Scientist: The target is a helix-turn-helix protein from Actinomycetes, possibly a single domain of it: MKESLKHRLGRNLRALRVSRGLTQEKLAEDLDVTPRYLAGIERGERNLTLDSIDALAEALRVDSVALLTVGVDASTTTQRL

The starting binder is a nanobody: QLQLVESGGGLVQAGGSLRLSCTASGSTARMGWFRQGPGKEREFVASIAWISGDTYYADSVKGRFTISRDNAKNTLYLQMNSLKSEDTAVYYCAAREFGSTTRGFTHWGKGTRVTVSS

Folding the sequences together gives this model.
């Protein structure tokens, strides 16, 4: 069974959000996006640009490539710039 | 401290174009442009949400101004076309940090002057 990158991103984002004890509404507020936008990502319905994925990962303090890989770890290493 | 540095202001003839830039020293959740004309209150021009790329414009600039971002450079742009004398103002870059409990913009640049001659 193939998982699209959009669904993998959504599943990984949801797992990360839940691991941090955040609701969709609270995370959306923290990221300055609408709850609808965030929910759409988590359902795999949004096709984000690479720039948006990079910005999202930076805001979450995780590696952007980790959001697209199998099995996002809740302790994903944050990289400083 | 998050710092914002504007550039690109200058003198331009009516009908002309100008591109403003603003570089942020760190990550921002939203950036935007405001302006203050002679004897007027500061007014909103445009903003962009950094993650989604969603844009918002004041009615007075829709169709003439385009806001954009370069995420890798933490840089905001404002492309101003079909300039009018009414666009003469000091243009301020503004930003809101991630996780802020304040709904508005919290950081401001020093401004860059745009003068549109008739």
């Amino acid at each position: 069974m193939k998982e699209s990158l959009k669904h993998r991103l959504g599943r990984n984002l949801r797992a990360l959000r839940v691991s941090r004890g955040l609701t969709q509404e609270k995370l959306a507020e923290d990221l300055d996006v609408t709850p609808r936008y965030l929910a759409g990502i988590e359902r795999g319905e949004r096709n984000l640009t690479l720039d948006s994925i990079d910005a999202l990962a930076e805001a979450l303090r995780v590696d952007s490539v980790a959001l697209l890989t199998v099995g996002v770890d809740a302790s994903t290493t944050t990289q400083r710039l | 401290q998050l710092q914002l540095v504007e550039s690109g202001g200058g003198l331009v003839q009516a009908g002309g174009s100008l591109r403003l830039s603003c570089t942020a020293s760190g990550s921002t959740a939203r950036m935007g442009w405001f302006r203050q004309g002679p004897g007027k209150e500061r007014e909103f021009v445009a903003s962009i949400a950094w993650i989604s790329g969603d844009t918002y414009y004041a009615d007075s600039v829709k169709g003439r101004f385009t806001i954009s971002r370069d995420n890798a450079k933490n840089t905001l742009y404002l492309q101003m076309n079909s300039l009018k004398s009414e666009d003469t103002a000091v243009y301020y870059c503004a930003a809101r940090e991630f996780g802020s409990t304040t709904r508005g913009f919290t950081h401001w640049g020093k401004g860059t002057r745009v003068t549109v001659s008739s």

With residues numbered sequentially along each chain, not by an antibody scheme, how does it sit?

Colleague: All structures and outcomes here are computed predictions, untested by experiment. The binder's Ile51 lies against target Leu31, Val33, Ala55 and Leu56, its Phe98 against Leu31 and Ala59, and its Ser52 against Tyr37. Target Asp32 forms salt bridges with binder Arg30 and Arg96 and touches Ala29. Hydrogen bonds join binder Ser27 to target Glu58, binder Gly99 to Asp30, and binder Ile51 and Arg69 to the target's own Ser52.

Scientist: The first step pairs S52R with R96N, at the residues meeting target Tyr37 and Asp32. What happens?

Colleague: It is predicted to be strongly deleterious, so the start remains the incumbent, the best design so far. The nanobody has no reliable placement. A lost salt bridge or crowding by the new arginine could be responsible.

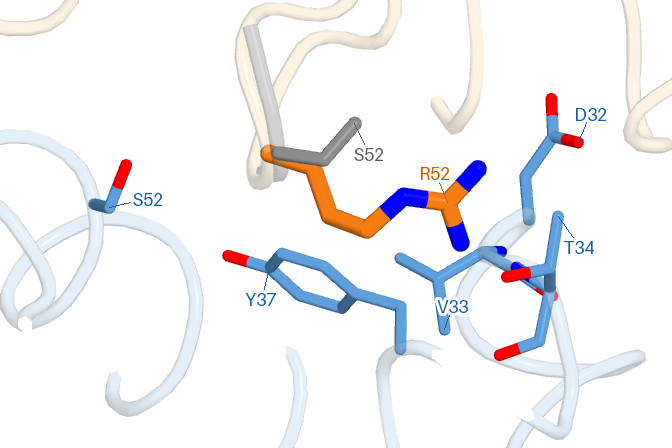
S52R laid onto the earlier pose near target Val33 and Tyr37, with the old side chain gray, the new one orange and target residues blue. The close-ups each come from a single predicted structure, whose polar contacts are dashed; the description keeps to bonds found in a majority of the models.

Scientist: What about F98G, removing the ring that rests on target Leu31 and Ala59?

Colleague: That is a predicted loss. Gly98 makes no lasting contact, and binder Gly99 loses its backbone bond to Asp30, though Arg96 gains one to target Glu29. The ring probably helps by covering that nonpolar patch.

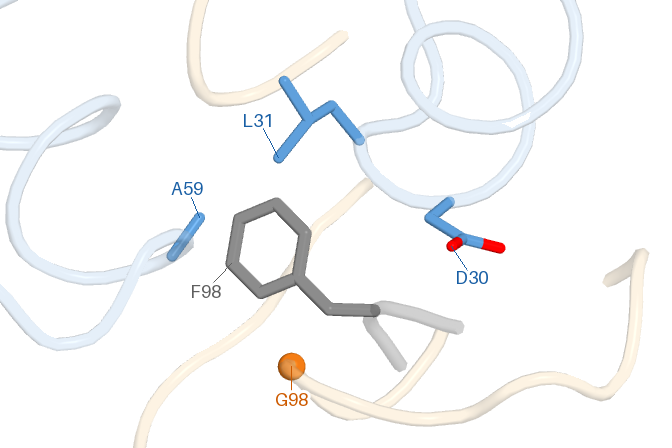
F98G beside target Asp30, Leu31 and Ala59.

Scientist: A29I enlarges the alanine touching target Asp32. How does it fare?

Colleague: It is far inferior by the score, and no dependable complex emerges. A branched side chain may need more room than this stretch of the target allows.

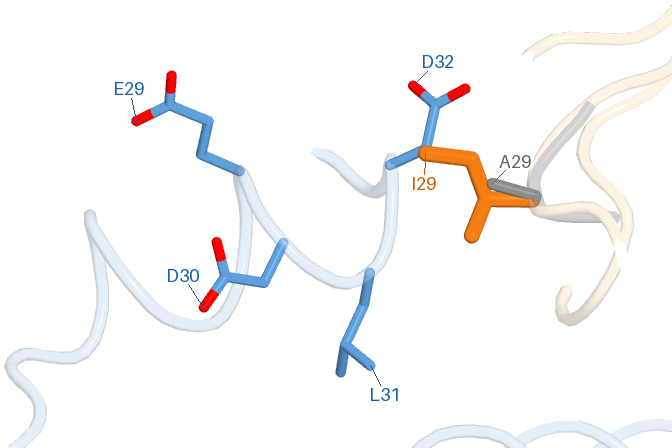
A29I laid onto the earlier pose, near target Leu31 and Asp32.

Scientist: And R96F alone, replacing a salt bridge partner of target Asp32?

Colleague: The predicted effect is strongly negative. The binding arrangement becomes uncertain, which suggests that a rigid, uncharged ring is a poor substitute for arginine beside that carboxylate.

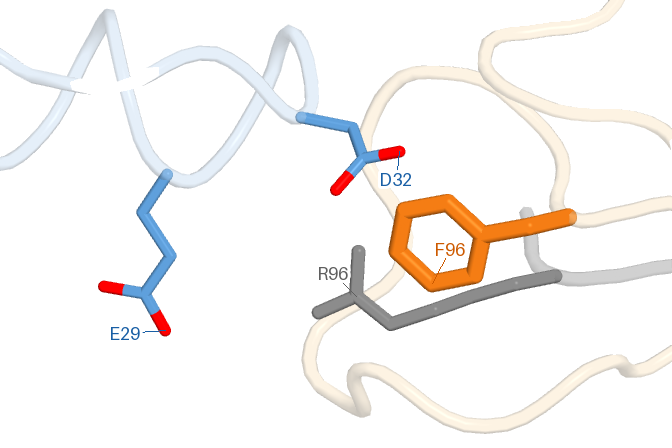
R96F with target Glu29 and Asp32.

Scientist: Next, A49H comes with G99R. Binder Ala49 only grazes target Asp32, while Gly99 bonds backbone to backbone with Asp30.

Colleague: The pair is predicted to be beneficial and enters the incumbent. His49 rests on Asp32 and hydrogen-bonds to the backbone of target Leu31 and Asp32. Arg99 keeps the Asp30 bond, lies against that residue and bonds to the backbone of target Ala59, despite approaching the target's positive Arg20 and Arg61. Binder Asn71 gains a bond to the Asp51 backbone and Ser27 settles against Glu58, while Ile51 leaves Val33. The added hydrogen bonds plausibly help, but neither replacement can be credited alone.

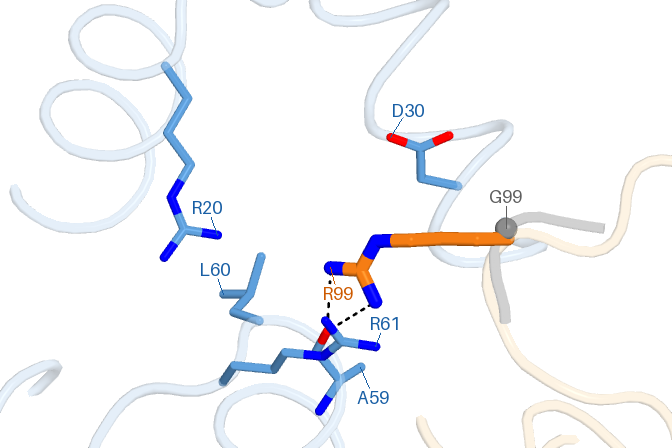
G99R among target Arg20, Asp30, Ala59 and Arg61.

Scientist: On that background, F98Y adds a hydroxyl to the ring covering target Leu31 and Ala59. What follows?

Colleague: A predicted gain, and Tyr98 is carried forward. It covers the same two residues, while binder Asn71 loses its packing against Asp51 and Arg99 its backbone bond to Asp30. These contacts don't explain the improvement.

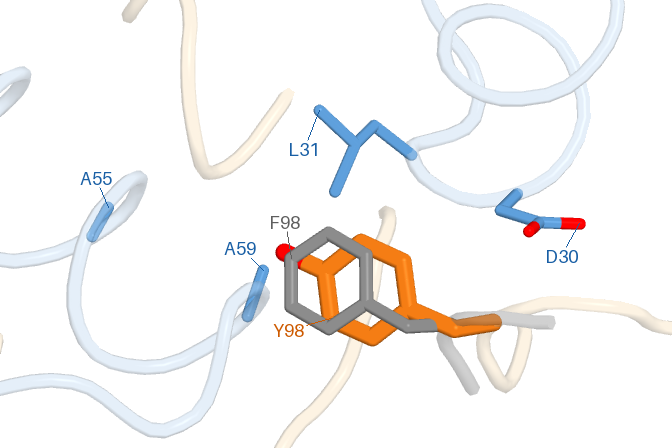
F98Y beside target Leu31, Ala55 and Ala59.

Scientist: Suppose S52W and Y98H come together, changing the contact with target Tyr37 and the one with Leu31 and Ala59.

Colleague: They are predicted to diminish binding sharply. No trustworthy pose results. Tryptophan might be too bulky, or histidine too polar for the leucine and alanine; this step can't separate the two.

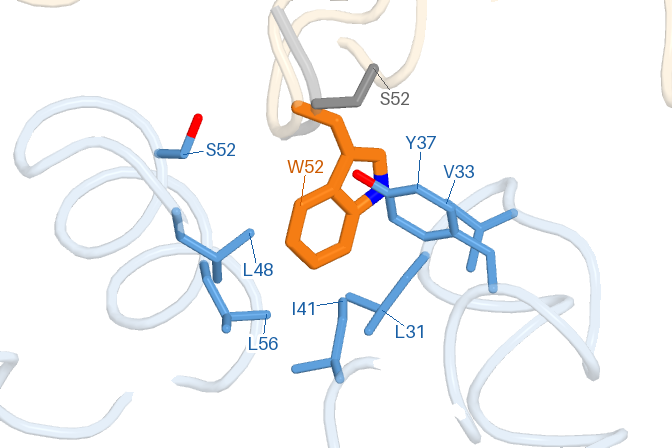
S52W with target Val33, Tyr37, Ile41 and Leu48.

Scientist: How about S52T, adding a methyl group to the serine against target Tyr37?

Colleague: That design is superior by the score and becomes the incumbent. Thr52 still meets Tyr37. Elsewhere, hydrogen bonds to the target backbone show up from binder Arg30 to Asp32, His49 to Leu31 and Arg99 to Asp30, while Ala29 eases off Asp32. Threonine may steady its loop and so adjust the seating of the whole nanobody.

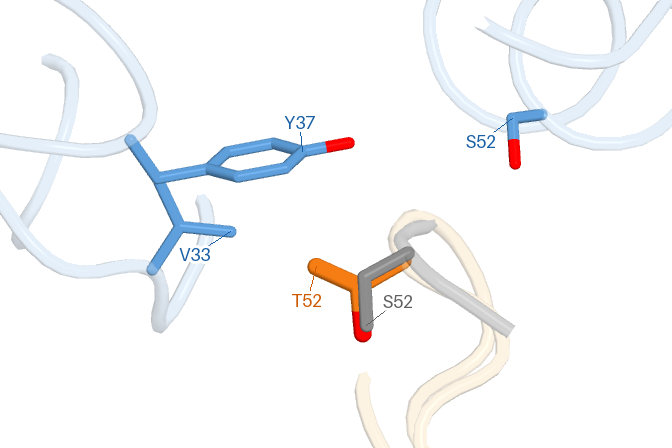
S52T near the target's Val33, Tyr37 and Ser52.

Scientist: Now T52V removes the hydroxyl beside target Tyr37, and R96M removes a charge paired with Asp32.

Colleague: Together they are predicted to be deleterious. Val52 still touches Tyr37, and Met96 touches Asp32 without a salt bridge. Binder Arg30 and His49 each lose a bond to the target backbone. Either missing polar group could account for it.

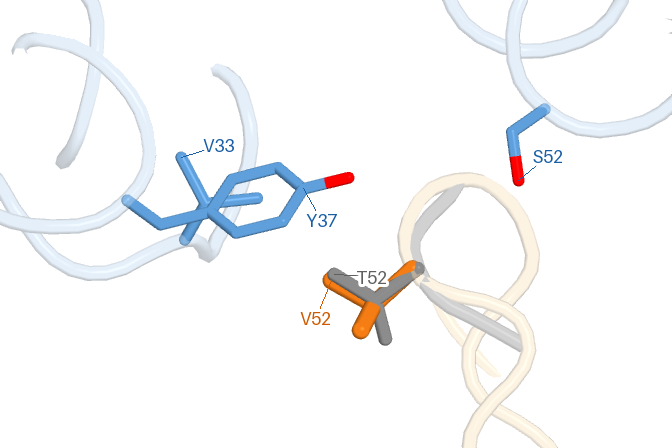
T52V beside target Val33 and Tyr37.

Scientist: What of I51L with R99K? Binder Ile51 sits on target Leu31, Ala55 and Leu56, and Arg99 spans Asp30 and Ala59.

Colleague: The predicted loss is large. Leu51 trades Ala55 for Tyr37, and Lys99 holds Asp30 but drops the bond to Ala59. Binder Arg30 and His49 again lose a backbone bond each. Altered packing and lysine's shorter reach are both candidate causes.

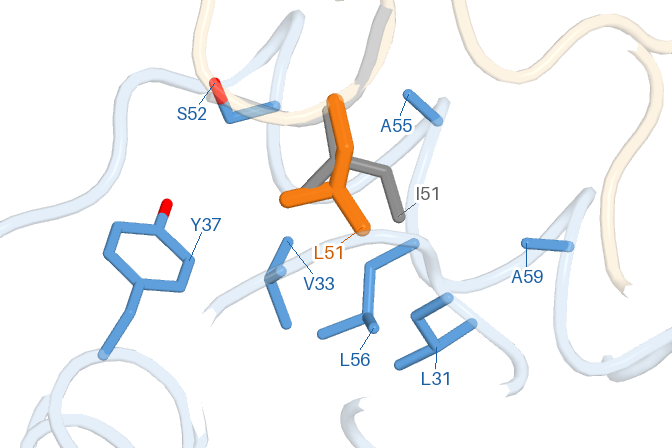
I51L among target Leu31, Tyr37, Ala55 and Leu56.

Scientist: S27Y replaces the serine that hydrogen-bonds to target Glu58. What is the result?

Colleague: It is inferior to the incumbent by the score. Tyr27 leans on Glu58 without the hydrogen bond, and binder Arg30 loses its bond to the Asp32 backbone. A short side chain seems to position a hydroxyl better for that glutamate.

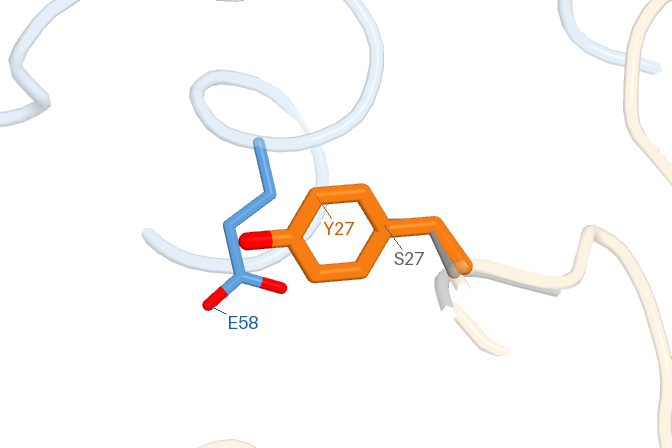
S27Y next to target Glu58.

Scientist: And T52A, trimming the threonine that meets target Tyr37?

Colleague: The predicted effect is negative. Ala52 keeps that contact, and binder Ala29 and Ile51 return to Asp32 and Val33, but Arg30 and His49 lose their bonds to the target backbone. This fits the idea that threonine supports the seating those bonds need.

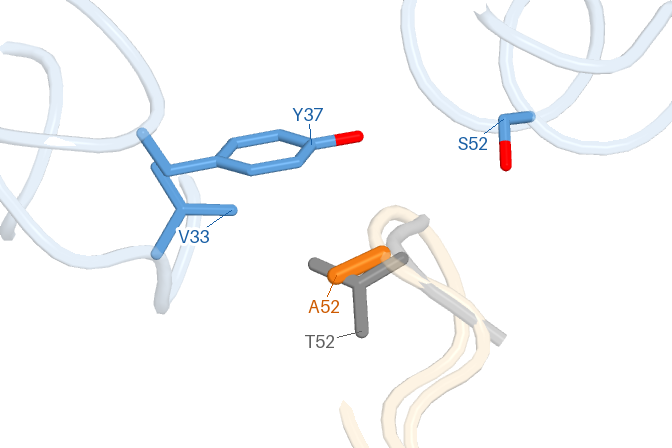
T52A near the target's Val33, Tyr37 and Ser52.

Scientist: Y98W puts a larger ring where tyrosine covers target Leu31 and Ala59. How does that compare?

Colleague: It is predicted to diminish binding. Trp98 touches the same pair, while binder Ser27 loses its bond to Glu58. The extra bulk finds no new partner and may shift the nanobody.

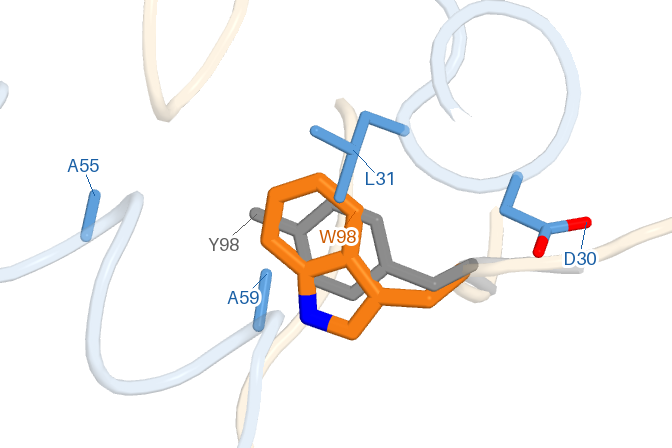
Y98W with target Leu31, Ala55 and Ala59.

Scientist: Binder Ala29 now only brushes target Leu31 and Asp32. What does A29K do?

Colleague: It is predicted to be highly deleterious. Lys29 reaches Asp32 but forms no salt bridge. Binder Arg99 loses its hold on Asp30 and Arg30 its backbone bond to Asp32, though Arg69 gains contact with target Asp51. Accommodating the long side chain probably disturbs the surrounding contacts, despite its complementary charge.

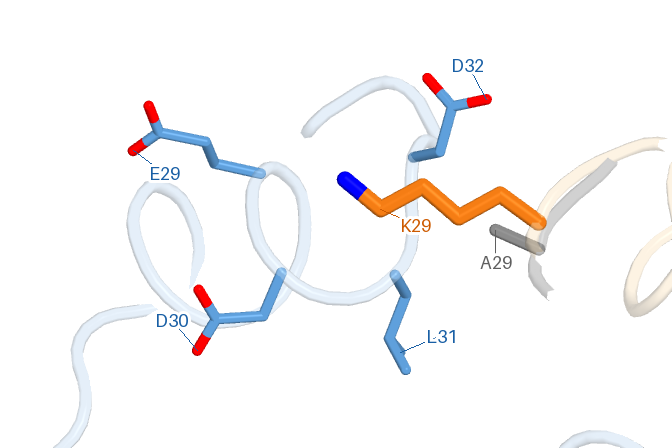
A29K beside target Asp30, Leu31 and Asp32.

Scientist: What about A29F, an aromatic ring in place of that same lightly touching alanine?

Colleague: That brings a large predicted loss. Phe29 contacts target Asp30, Leu31 and Asp32, but binder Tyr98 comes off Leu31, and Arg30 and His49 each give up a backbone bond. The ring appears to make its contacts at their expense.

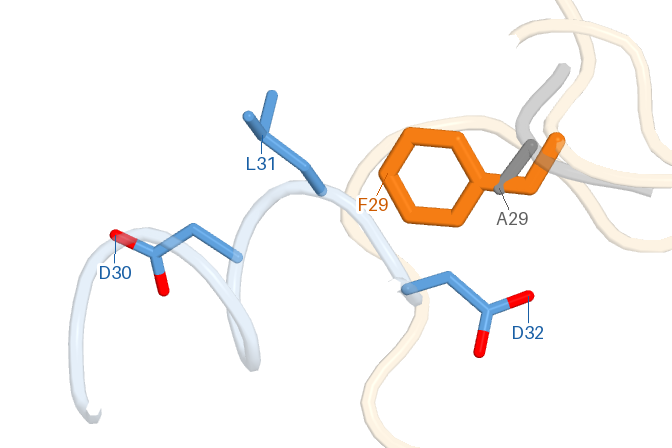
A29F with target Asp30, Leu31 and Asp32.

Scientist: R96N and Y98N put asparagines at the salt bridge to target Asp32 and at the ring on Leu31 and Ala59. What then?

Colleague: The design is far inferior by the score, with no convincing docked arrangement. Asparagine offers neither a positive charge nor a broad nonpolar face, so both contacts likely suffer, in unknown proportion.

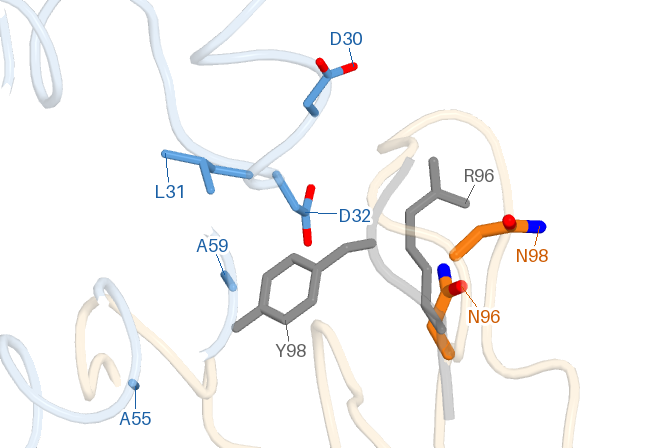
Y98N and R96N near target Leu31, Asp32 and Ala59.

Scientist: What does I51L do by itself, where isoleucine sits on target Leu31, Ala55 and Leu56?

Colleague: Its predicted effect is strongly negative even without R99K. Leu51 keeps Leu31, Leu56 and the backbone hydrogen bond with target Ser52, but again exchanges Ala55 for Tyr37. The two side chains are the same size and similarly hydrophobic, so shape is the likely cause: isoleucine branches closer to the backbone.

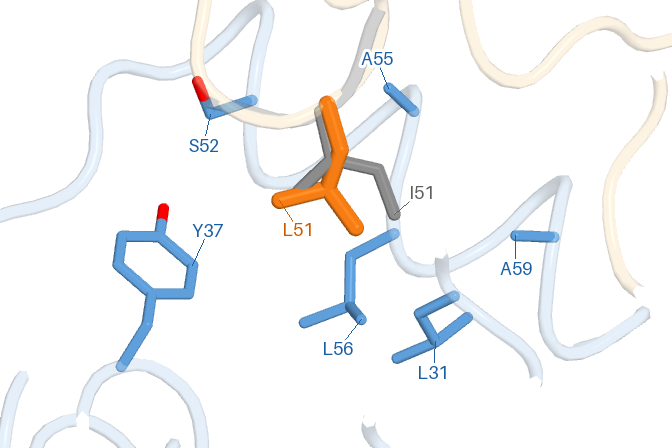
I51L beside target Tyr37, Ala55 and Leu56.

Scientist: And A29V, a modest enlargement of the alanine that skims target Leu31 and Asp32?

Colleague: It is predicted to diminish binding greatly. Val29 rests against Leu31, while binder Arg96 adds packing with Asp32 and Tyr98 with Asp30. Those gains don't explain the result, but alongside isoleucine, lysine and phenylalanine, it suggests there is little room beyond a methyl group.

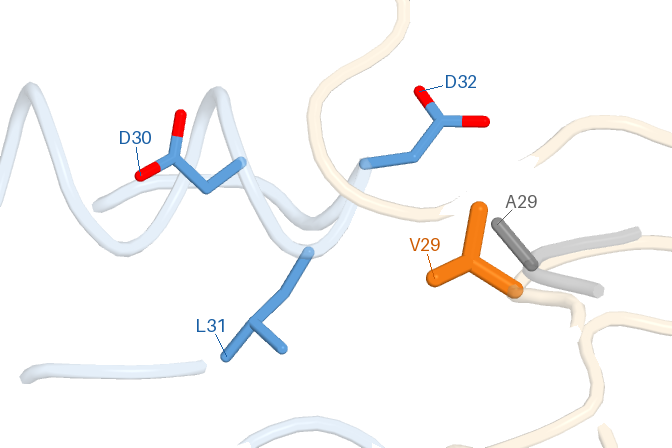
A29V near target Asp30, Leu31 and Asp32.

Scientist: Which design comes out best overall?

Colleague: The one carrying A49H, S52T, F98Y and G99R. It is far superior to the start by the score, and its interface is predicted with confidence.

Its sequence is: QLQLVESGGGLVQAGGSLRLSCTASGSTARMGWFRQGPGKEREFVASIHWITGDTYYADSVKGRFTISRDNAKNTLYLQMNSLKSEDTAVYYCAAREYRSTTRGFTHWGKGTRVTVSS

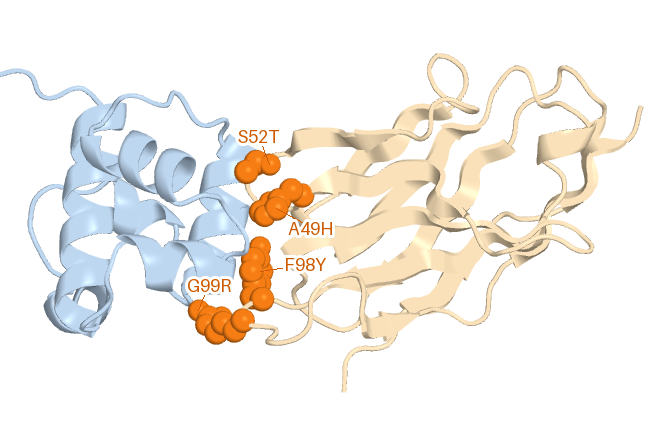
The whole final complex, with the target pale blue, the binder pale orange and side chains that differ from the start as orange spheres.

Scientist: So what does this target want from a binder?

Colleague: The predictions favor well-fitted cover for the target's nonpolar helical patch of Leu31, Ala55, Leu56 and Ala59. That means isoleucine at binder position 51 and an aromatic ring at 98, preferably tyrosine. Beside target Tyr37, they favor threonine at binder position 52 over serine or alanine.

Around the target's loop residue Asp32, they favor polar partners: salt bridges from binder Arg30 and Arg96, and backbone hydrogen bonds from Arg30 and His49. Binder Arg99 links target Asp30 and Ala59, while Ser27 and Asn71 bond to Glu58 and Asp51. His49 and Arg99 are supported only as a pair, and Arg30 and Asn71 only by their contacts.

The predictions argue against enlarging binder Ala29, and against leucine at 51, phenylalanine at 96, glycine or tryptophan at 98, and tyrosine at 27. Bulky residues at 52 are suspect too, though they appear only alongside other replacements. A side chain that touches more of this target can still lower predicted binding, so each replacement is best judged with the surrounding hydrogen bonds in view.